The target is an ABM domain-containing protein.

Target sequence: MKGSFSEVKLFQVKPDKLAKFEALITNVAEAQRQQPGCIDVKYVKRFFTIDGVEAGDPPRELTRIVKCVRYFSYWEFDNKESYGKAVKWFFDTYGKEIQRLLIMPFDIHCGNSIY

Starting minibinder sequence: GAEERQKAIDKLDDAENMPLDTPENLEQFIVYYTQYRGLARGIKLSERQVRRARREVRKWVRRNGYKKLINSDYLFYDIAKFVPRLVDRLIQ

Folding the sequences together gives this model.
Amino acid sequence: MKGSFSEVKLFQVKPDKLAKFEALITNVAEAQRQQPGCIDVKYVKRFFTIDGVEAGDPPRELTRIVKCVRYFSYWEFDNKESYGKAVKWFFDTYGKEIQRLLIMPFDIHCGNSIY
Amino acid sequence: GAEERQKAIDKLDDAENMPLDTPENLEQFIVYYTQYRGLARGIKLSERQVRRARREVRKWVRRNGYKKLINSDYLFYDIAKFVPRLVDRLIQ
């Protein structure tokens, strides 16, 4: 939605914790969707590449040994104030549980939708 | 590029299995992450910059309190805010 406020967050999940992360995230995403001012939540598992793929063809599934599996989340709000309150709730509620599943700290990006 | 970034990830894998049960282990983890974030920007921190990073990380841990940090729901969030600013200062 044009003018909304969004966060994109990268999770780098331990390879032996994928099932636990995905099970947890199903519940986390539903709770995120219920936060005041939330417009949308989406989680994407980054398991495809365009390396060696021609334009017009579908991306190739990753097959090599990985140190982690990357997921990114998109979390959209009506304004940045709603996001700020929701982020506090998110970390208060799930912060420790999620960080135990990660190989490294978050990469977090915030901005407004221009389309 | 990609090879250097993979080497930084490999170092973080070594630190991943390191318990964060001492201030020194937490400090080393954050220093490794700082090097990773530098490489993600195409910057390999020099040995001098890494030594400065260690001093800054140690101050940050002491300022916030090790026990408070390690028990915090916000540990990784706070590191994710601190380290980019640290990288910026180191490369000035």

Every structure and every change in binding described here is computed rather than measured.

## Trial 1: Tyr33→His

Up, down or flat: where does Tyr33→His send predicted binding relative to the template, the best design so far (for now, the starting one)? Down, a long way.

In the binder's second helix, Tyr33 rests against the target's Met104 and Pro105 and hydrogen-bonds to the backbone of Phe106. With histidine there, no reliable binding arrangement emerges. The shorter, more polar ring probably cannot cover that surface and reach the backbone too.

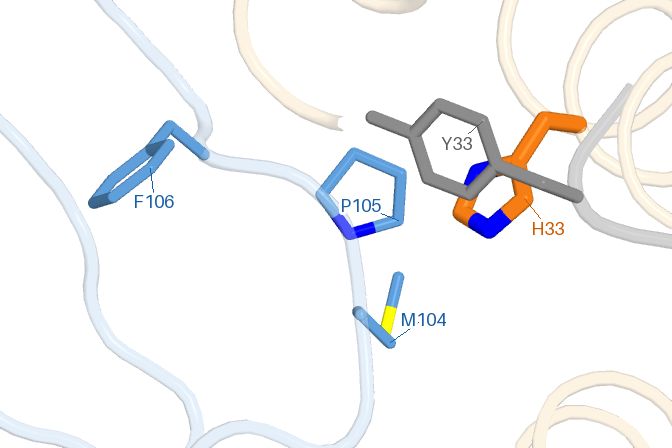
Tyr33→His beside target Met104, Pro105 and Phe106, with the old side chain in gray, the new one in orange and the target's residues in blue. Throughout, dashed lines are the polar contacts of just the one model drawn; some don't hold up in repeat predictions, and the text doesn't count them.

## Trial 2: Phe29→His

True or false: Phe29→His changes predicted binding very little? False; it deteriorates sharply.

Binder Phe29, one helical turn from Tyr33, lies against the target's Pro105. Aromatic rings pair well with proline, and histidine may be too small and polar to substitute. The variant cannot be placed on the target with confidence.

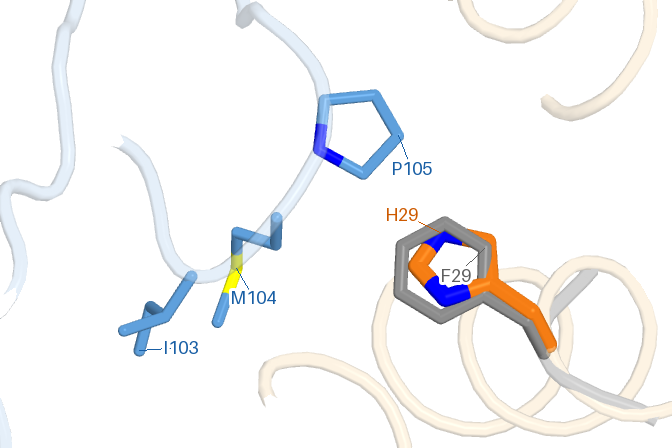
Phe29→His, overlaid on the template's pose, with target Ile103, Met104 and Pro105.

## Trial 3: Ala80→Ile

Does Ala80→Ile enhance predicted affinity over the template? No, the two are comparable.

Ala80, in the binder's fifth helix, touches target Phe106, and isoleucine extends that reach to Pro105 and Ile108. Other contacts come and go: binder Phe29 picks up target Met104, for instance, while binder Tyr33 loses both Met104 and its hydrogen bond to Phe106. The gains and losses may cancel, and alanine stays.

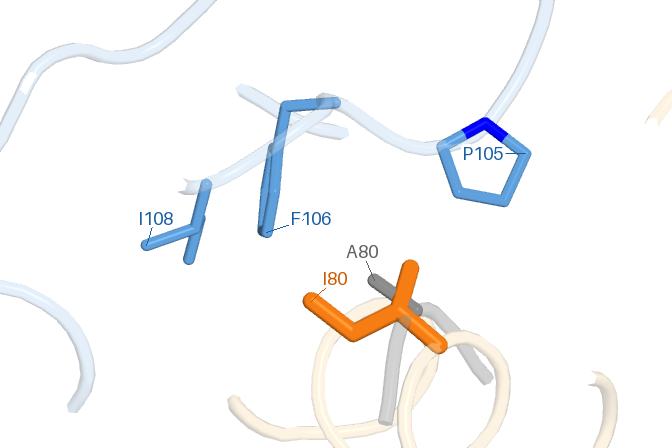
Ala80→Ile with target Pro105, Phe106 and Ile108.

## Trial 4: Leu75→His

Might Leu75→His make this a weaker binder? Yes, it is predicted to be much weaker.

Leu75, also in the binder's fifth helix, only grazes the target's Gln99, yet the histidine variant has no convincing fit. So faint a contact does not explain so large a loss.

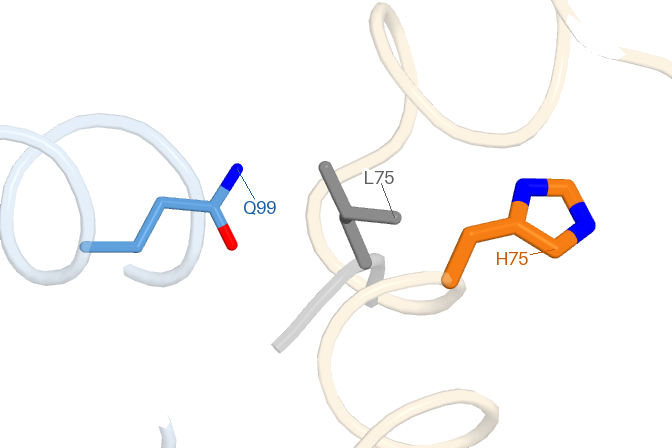
Leu75→His, overlaid on the template's pose, with target Gln99.

## Trial 5: Phe29→Tyr

Does Phe29→Tyr move modelled binding up or down, or leave it flat? Down, steeply.

Tyrosine retains the ring that meets target Pro105 and adds only a hydroxyl, but the binder's placement becomes uncertain. Taken with the histidine result, this suggests that position 29 tolerates polar atoms poorly.

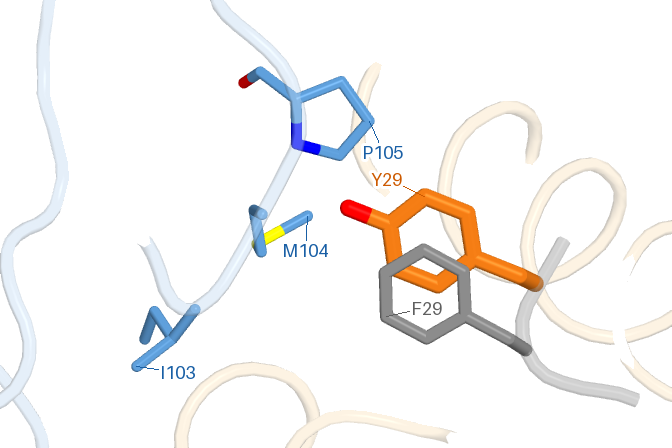
Phe29→Tyr near target Ile103, Met104 and Pro105.

## Trial 6: Phe76→Ser

Is it true that Phe76→Ser makes little difference? No; predicted binding deteriorates badly.

From the binder's fifth helix, Phe76 nestles among target Gln99, Leu102, Met104, Pro105 and Phe106, and its backbone hydrogen-bonds to Gln99. Small, polar serine would presumably leave this largely greasy patch uncovered, and no dependable complex is found.

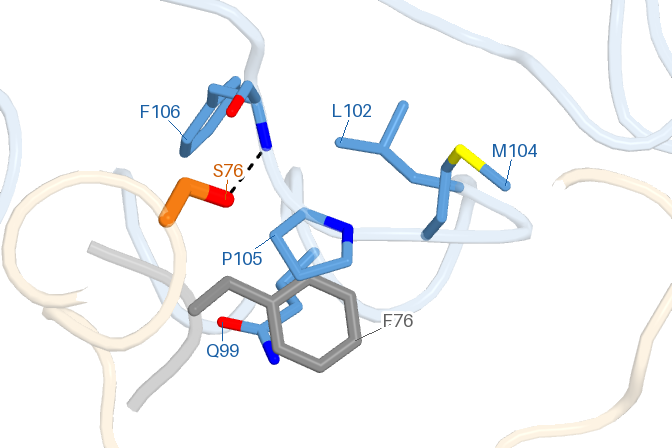
Phe76→Ser among target Gln99, Leu102, Met104, Pro105 and Phe106.

## Trial 7: Tyr77→Val

Does the Tyr77→Val variant show enhanced computed affinity? No, it is greatly diminished.

Next along the same binder helix, Tyr77 reaches the target's Val87, Phe91 and Ile108. Valine is hydrophobic too, but it is probably too short to span them, and its branched shape suits helices less well. The variant's position on the target is unresolved.

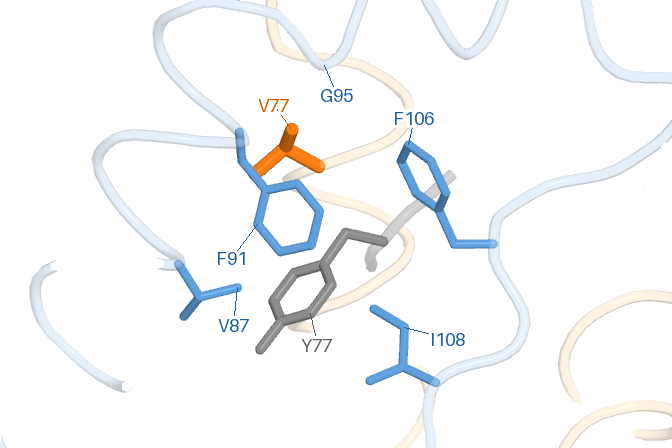
Tyr77→Val with target residues including Val87, Phe91 and Ile108.

## Trial 8: Asp13→Ile

Would Asp13→Ile weaken the binder? It is predicted to be stronger, in fact.

Asp13, in the binder's first helix, forms a salt bridge with target Lys67. Isoleucine gives up the charge pairing but still touches Lys67 and adds Ile103, while binder Glu16 gains a salt bridge to target Lys14. Exposed salt bridges compete with water, so nonpolar contact may be worth more at position 13. Ile13 joins the template.

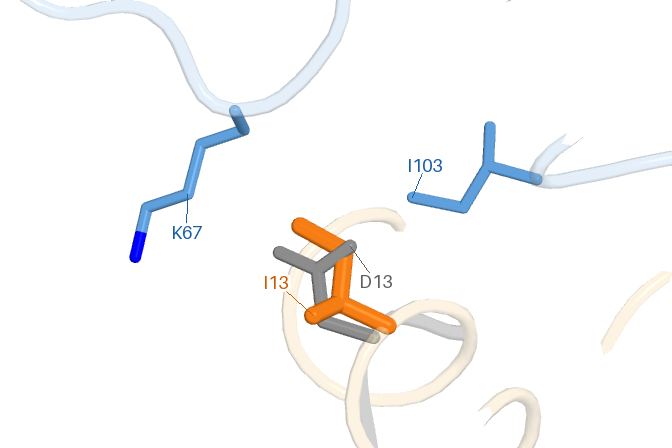
Asp13→Ile beside target Lys67 and Ile103.

## Trial 9: Asp73→Tyr and Phe76→Asn

Up, down or flat: what do Asp73→Tyr and Phe76→Asn together do to predicted binding? It goes far down.

The first edit removes a negative charge from a binder loop near the target's similarly charged Asp92. The second puts a polar amide where a ring met target Leu102, Met104, Pro105 and Phe106. No trustworthy arrangement results. The serine trial makes losing Phe76 the likelier cause, though neither edit is tested alone.

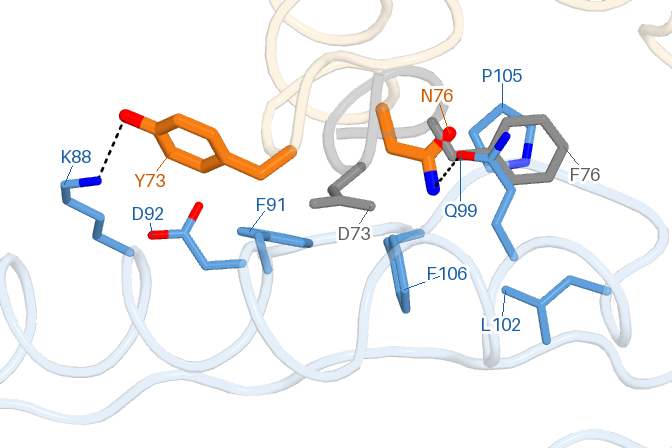
Asp73→Tyr and Phe76→Asn with target residues including Asp92, Gln99, Leu102 and Phe106.

## Trial 10: Tyr74→Met

True or false: Tyr74→Met leaves modelled binding much as it is? False; it falls heavily.

The binder's loop residue Tyr74 leans on Phe91 and Asp92 in a target helix, hydrogen-bonding to Asp92 and to the backbone of Lys88. Flexible methionine offers neither a flat ring nor a hydroxyl, which may be why the variant finds no clear placement.

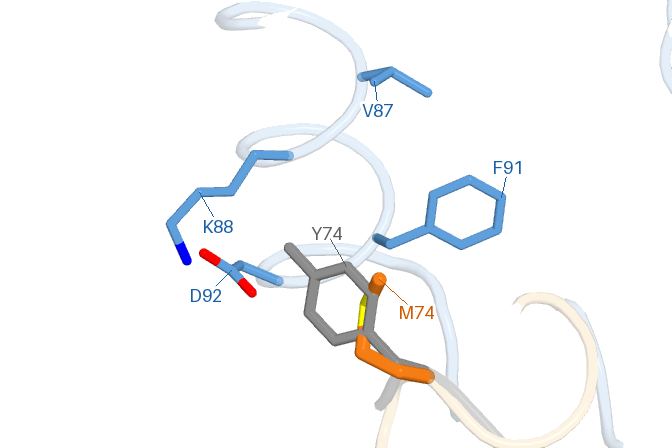
Tyr74→Met with target Val87, Lys88, Phe91 and Asp92.

## Trial 11: Phe29→His with Ile13 in place

Does Phe29→His enhance predicted affinity now that the template carries Ile13? No, it is again much diminished.

As before, replacing the ring that meets target Pro105 leaves the complex poorly defined. The improvement in the binder's first helix apparently cannot make up for it.

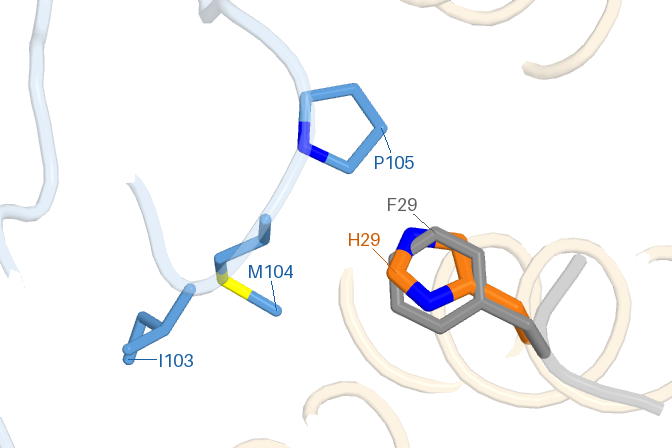
Phe29→His beside target Ile103, Met104 and Pro105.

## Trial 12: Arg37→Met and Asp73→Asn

Do Arg37→Met and Asp73→Asn make for a weaker binder? No, a stronger one, according to the prediction.

In the binder's second helix, Arg37 has a salt bridge to target Asp107, which methionine merely brushes. Asn73 removes the like charge near target Asp92 and hydrogen-bonds to its backbone, while binder Leu75 settles against target Gln99. Reduced repulsion may help, but the credit belongs to the pair, and both edits enter the template.

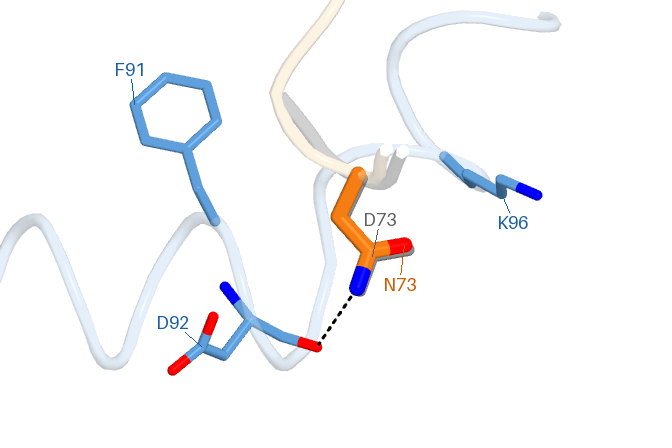
Asp73→Asn with target Phe91, Asp92 and Lys96.

## Trial 13: Met37→Arg

Is predicted binding up, down or flat after the reversal Met37→Arg? Down, by a wide margin.

Arginine could in principle restore the salt bridge to target Asp107, but the variant has no credible fit. Methionine is therefore preferred when the binder also carries Asn73. The contacts do not explain why, especially as earlier templates accommodate arginine.

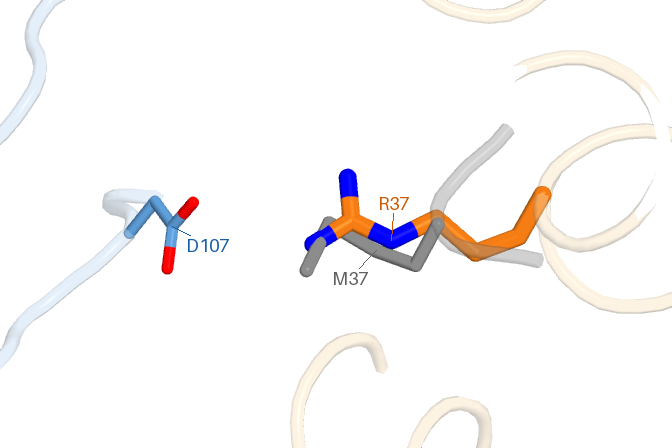
Met37→Arg, overlaid on the template's pose, with target Asp107.

## Trial 14: Ile9→Ala

True or false: Ile9→Ala changes computed binding very little? True.

In this template, Ile9 of the binder's first helix only skims target Lys67 and Met104, and alanine makes no lasting contact. There seems to be little to lose here. With nothing gained either, the template keeps isoleucine.

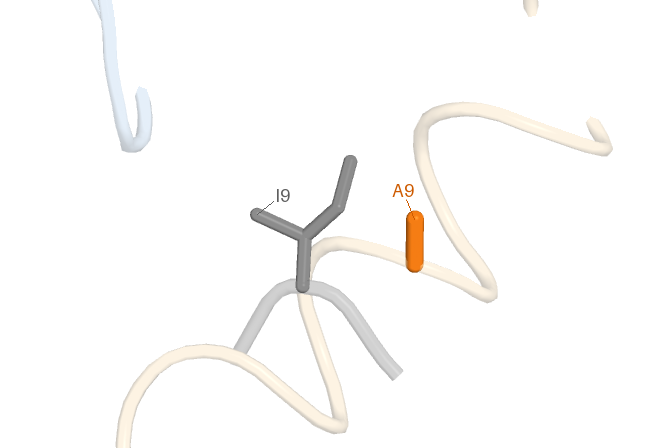
Ile9→Ala, with the template overlaid on the variant's pose and no target residue close enough to draw.

## Trial 15: Phe76→Ile

Does Phe76→Ile bring enhanced affinity? No, predicted affinity is severely diminished.

Unlike serine and asparagine, isoleucine keeps this binder position hydrophobic, yet it too gives no reliable complex. The target patch around Leu102, Met104, Pro105 and Phe106 appears to need the size and flat shape of the ring as well as its greasiness.

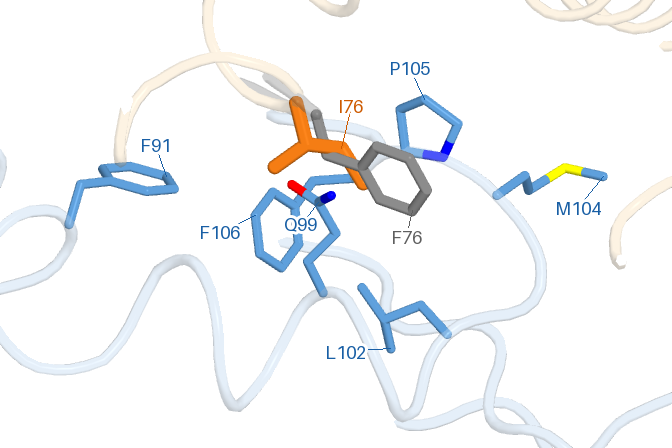
Phe76→Ile among target Phe91, Gln99, Leu102, Met104, Pro105 and Phe106.

## Trial 16: Tyr74→Phe and Leu75→Ala

Might Tyr74→Phe with Leu75→Ala weaken the binder? Yes, modelled binding is far weaker.

Phe74 still lies against target Lys88, Phe91 and Asp92, but without the hydroxyl it loses both hydrogen bonds. Ala75 scarcely reaches target Gln99, where leucine sat snugly. Either loss could matter, and this trial cannot separate them.

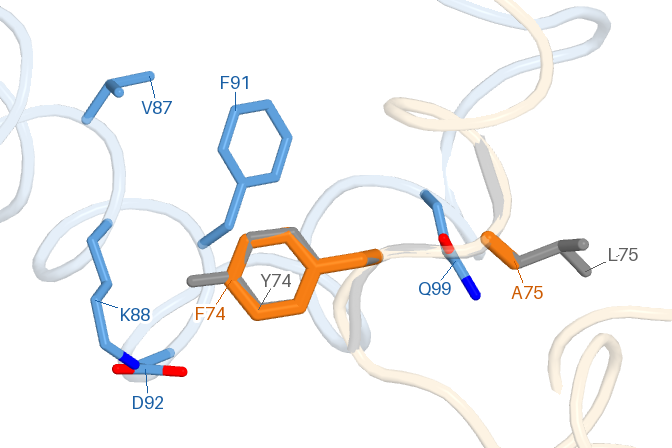
Tyr74→Phe and Leu75→Ala with target Val87, Lys88, Phe91, Asp92 and Gln99.

## Trial 17: Tyr74→Phe and Ala80→Ser

Up, down or flat: how does predicted binding respond to Tyr74→Phe paired with Ala80→Ser? Down, though less than in the previous trial.

Phe74 again lacks the hydrogen bonds to target Lys88 and Asp92. Ser80 keeps its contact with target Phe106 and adds a hydrogen bond to that residue's backbone. The missing tyrosine hydroxyl is a reasonable suspect in both trials, although Tyr74→Phe is not tested by itself.

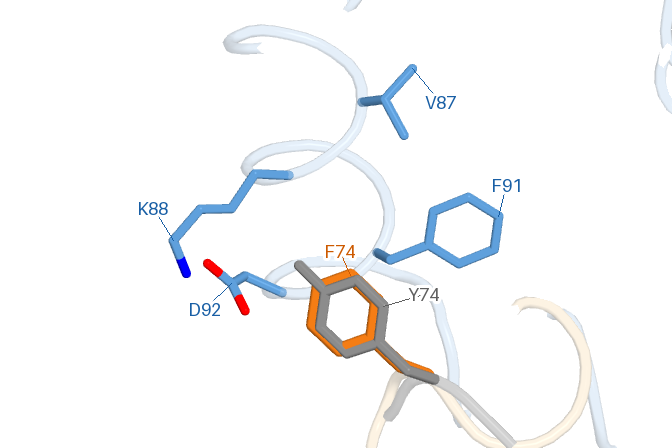
Tyr74→Phe with target Val87, Lys88, Phe91 and Asp92.

## Trial 18: Glu16→Met

Is it true that Glu16→Met hardly alters binding? No; predicted binding improves greatly.

Glu16, in the binder's first helix, touches target Lys14 and forms a salt bridge with it. Methionine lies against target Met104 instead. Binder Ile13 now reaches Met104 too, and binder Asp14 gains a salt bridge to target Lys67. In exchange, binder Leu12 leaves Met104, and the backbone of binder Phe76 loses its hydrogen bond to target Gln99. Better nonpolar coverage of Met104 plausibly outweighs these losses, and Met16 is kept.

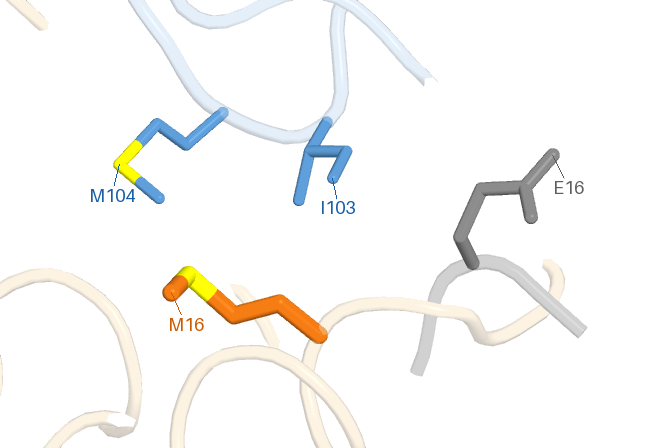
Glu16→Met, with the template overlaid on the variant's pose, beside target Ile103 and Met104.

## The resulting design

The best design overall carries Asp13→Ile, Glu16→Met, Arg37→Met and Asp73→Asn. Its interface is confidently modelled, and it is predicted to bind far better than the starting design.

Final sequence: GAEERQKAIDKLIDAMNMPLDTPENLEQFIVYYTQYMGLARGIKLSERQVRRARREVRKWVRRNGYKKLINSNYLFYDIAKFVPRLVDRLIQ

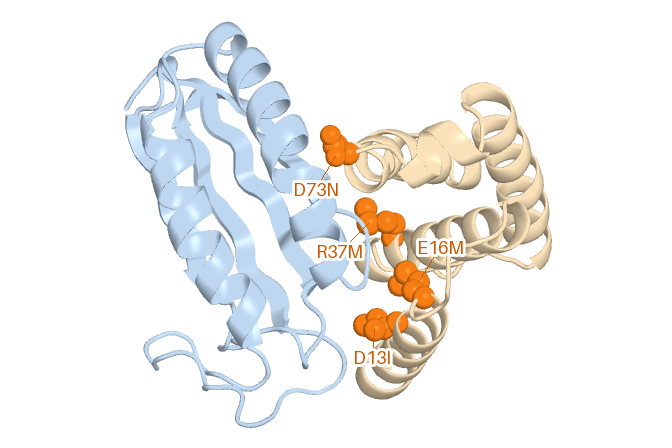
The whole final complex, with the target in pale blue, the binder in pale orange and side chains that differ from the start as orange spheres.

## What this target wants from a binder

The predictions favor an aromatic core over the target's Leu102–Phe106 loop and the helix beside it. On the binder, that means phenylalanine at 29 against target Pro105, phenylalanine at 76 across the loop, and tyrosine at 77 reaching target Val87, Phe91 and Ile108. Binder Tyr33 and Tyr74 combine ring contacts with hydrogen bonds, the first to target Phe106 and the second to target Lys88 and Asp92.

Around that core, they favor nonpolar side chains at binder positions 13 and 16, covering target Ile103 and Met104, and methionine at 37 together with neutral asparagine at 73. Binder position 9 tolerates alanine and position 80 tolerates isoleucine, with no predicted gain from either.

The predictions argue against shrinking the core aromatics or making them more polar, even by one hydroxyl on Phe29, and against replacing binder Leu75 with histidine. They also discourage keeping a salt bridge for its own sake, since each improving trial gives one up at an edited position.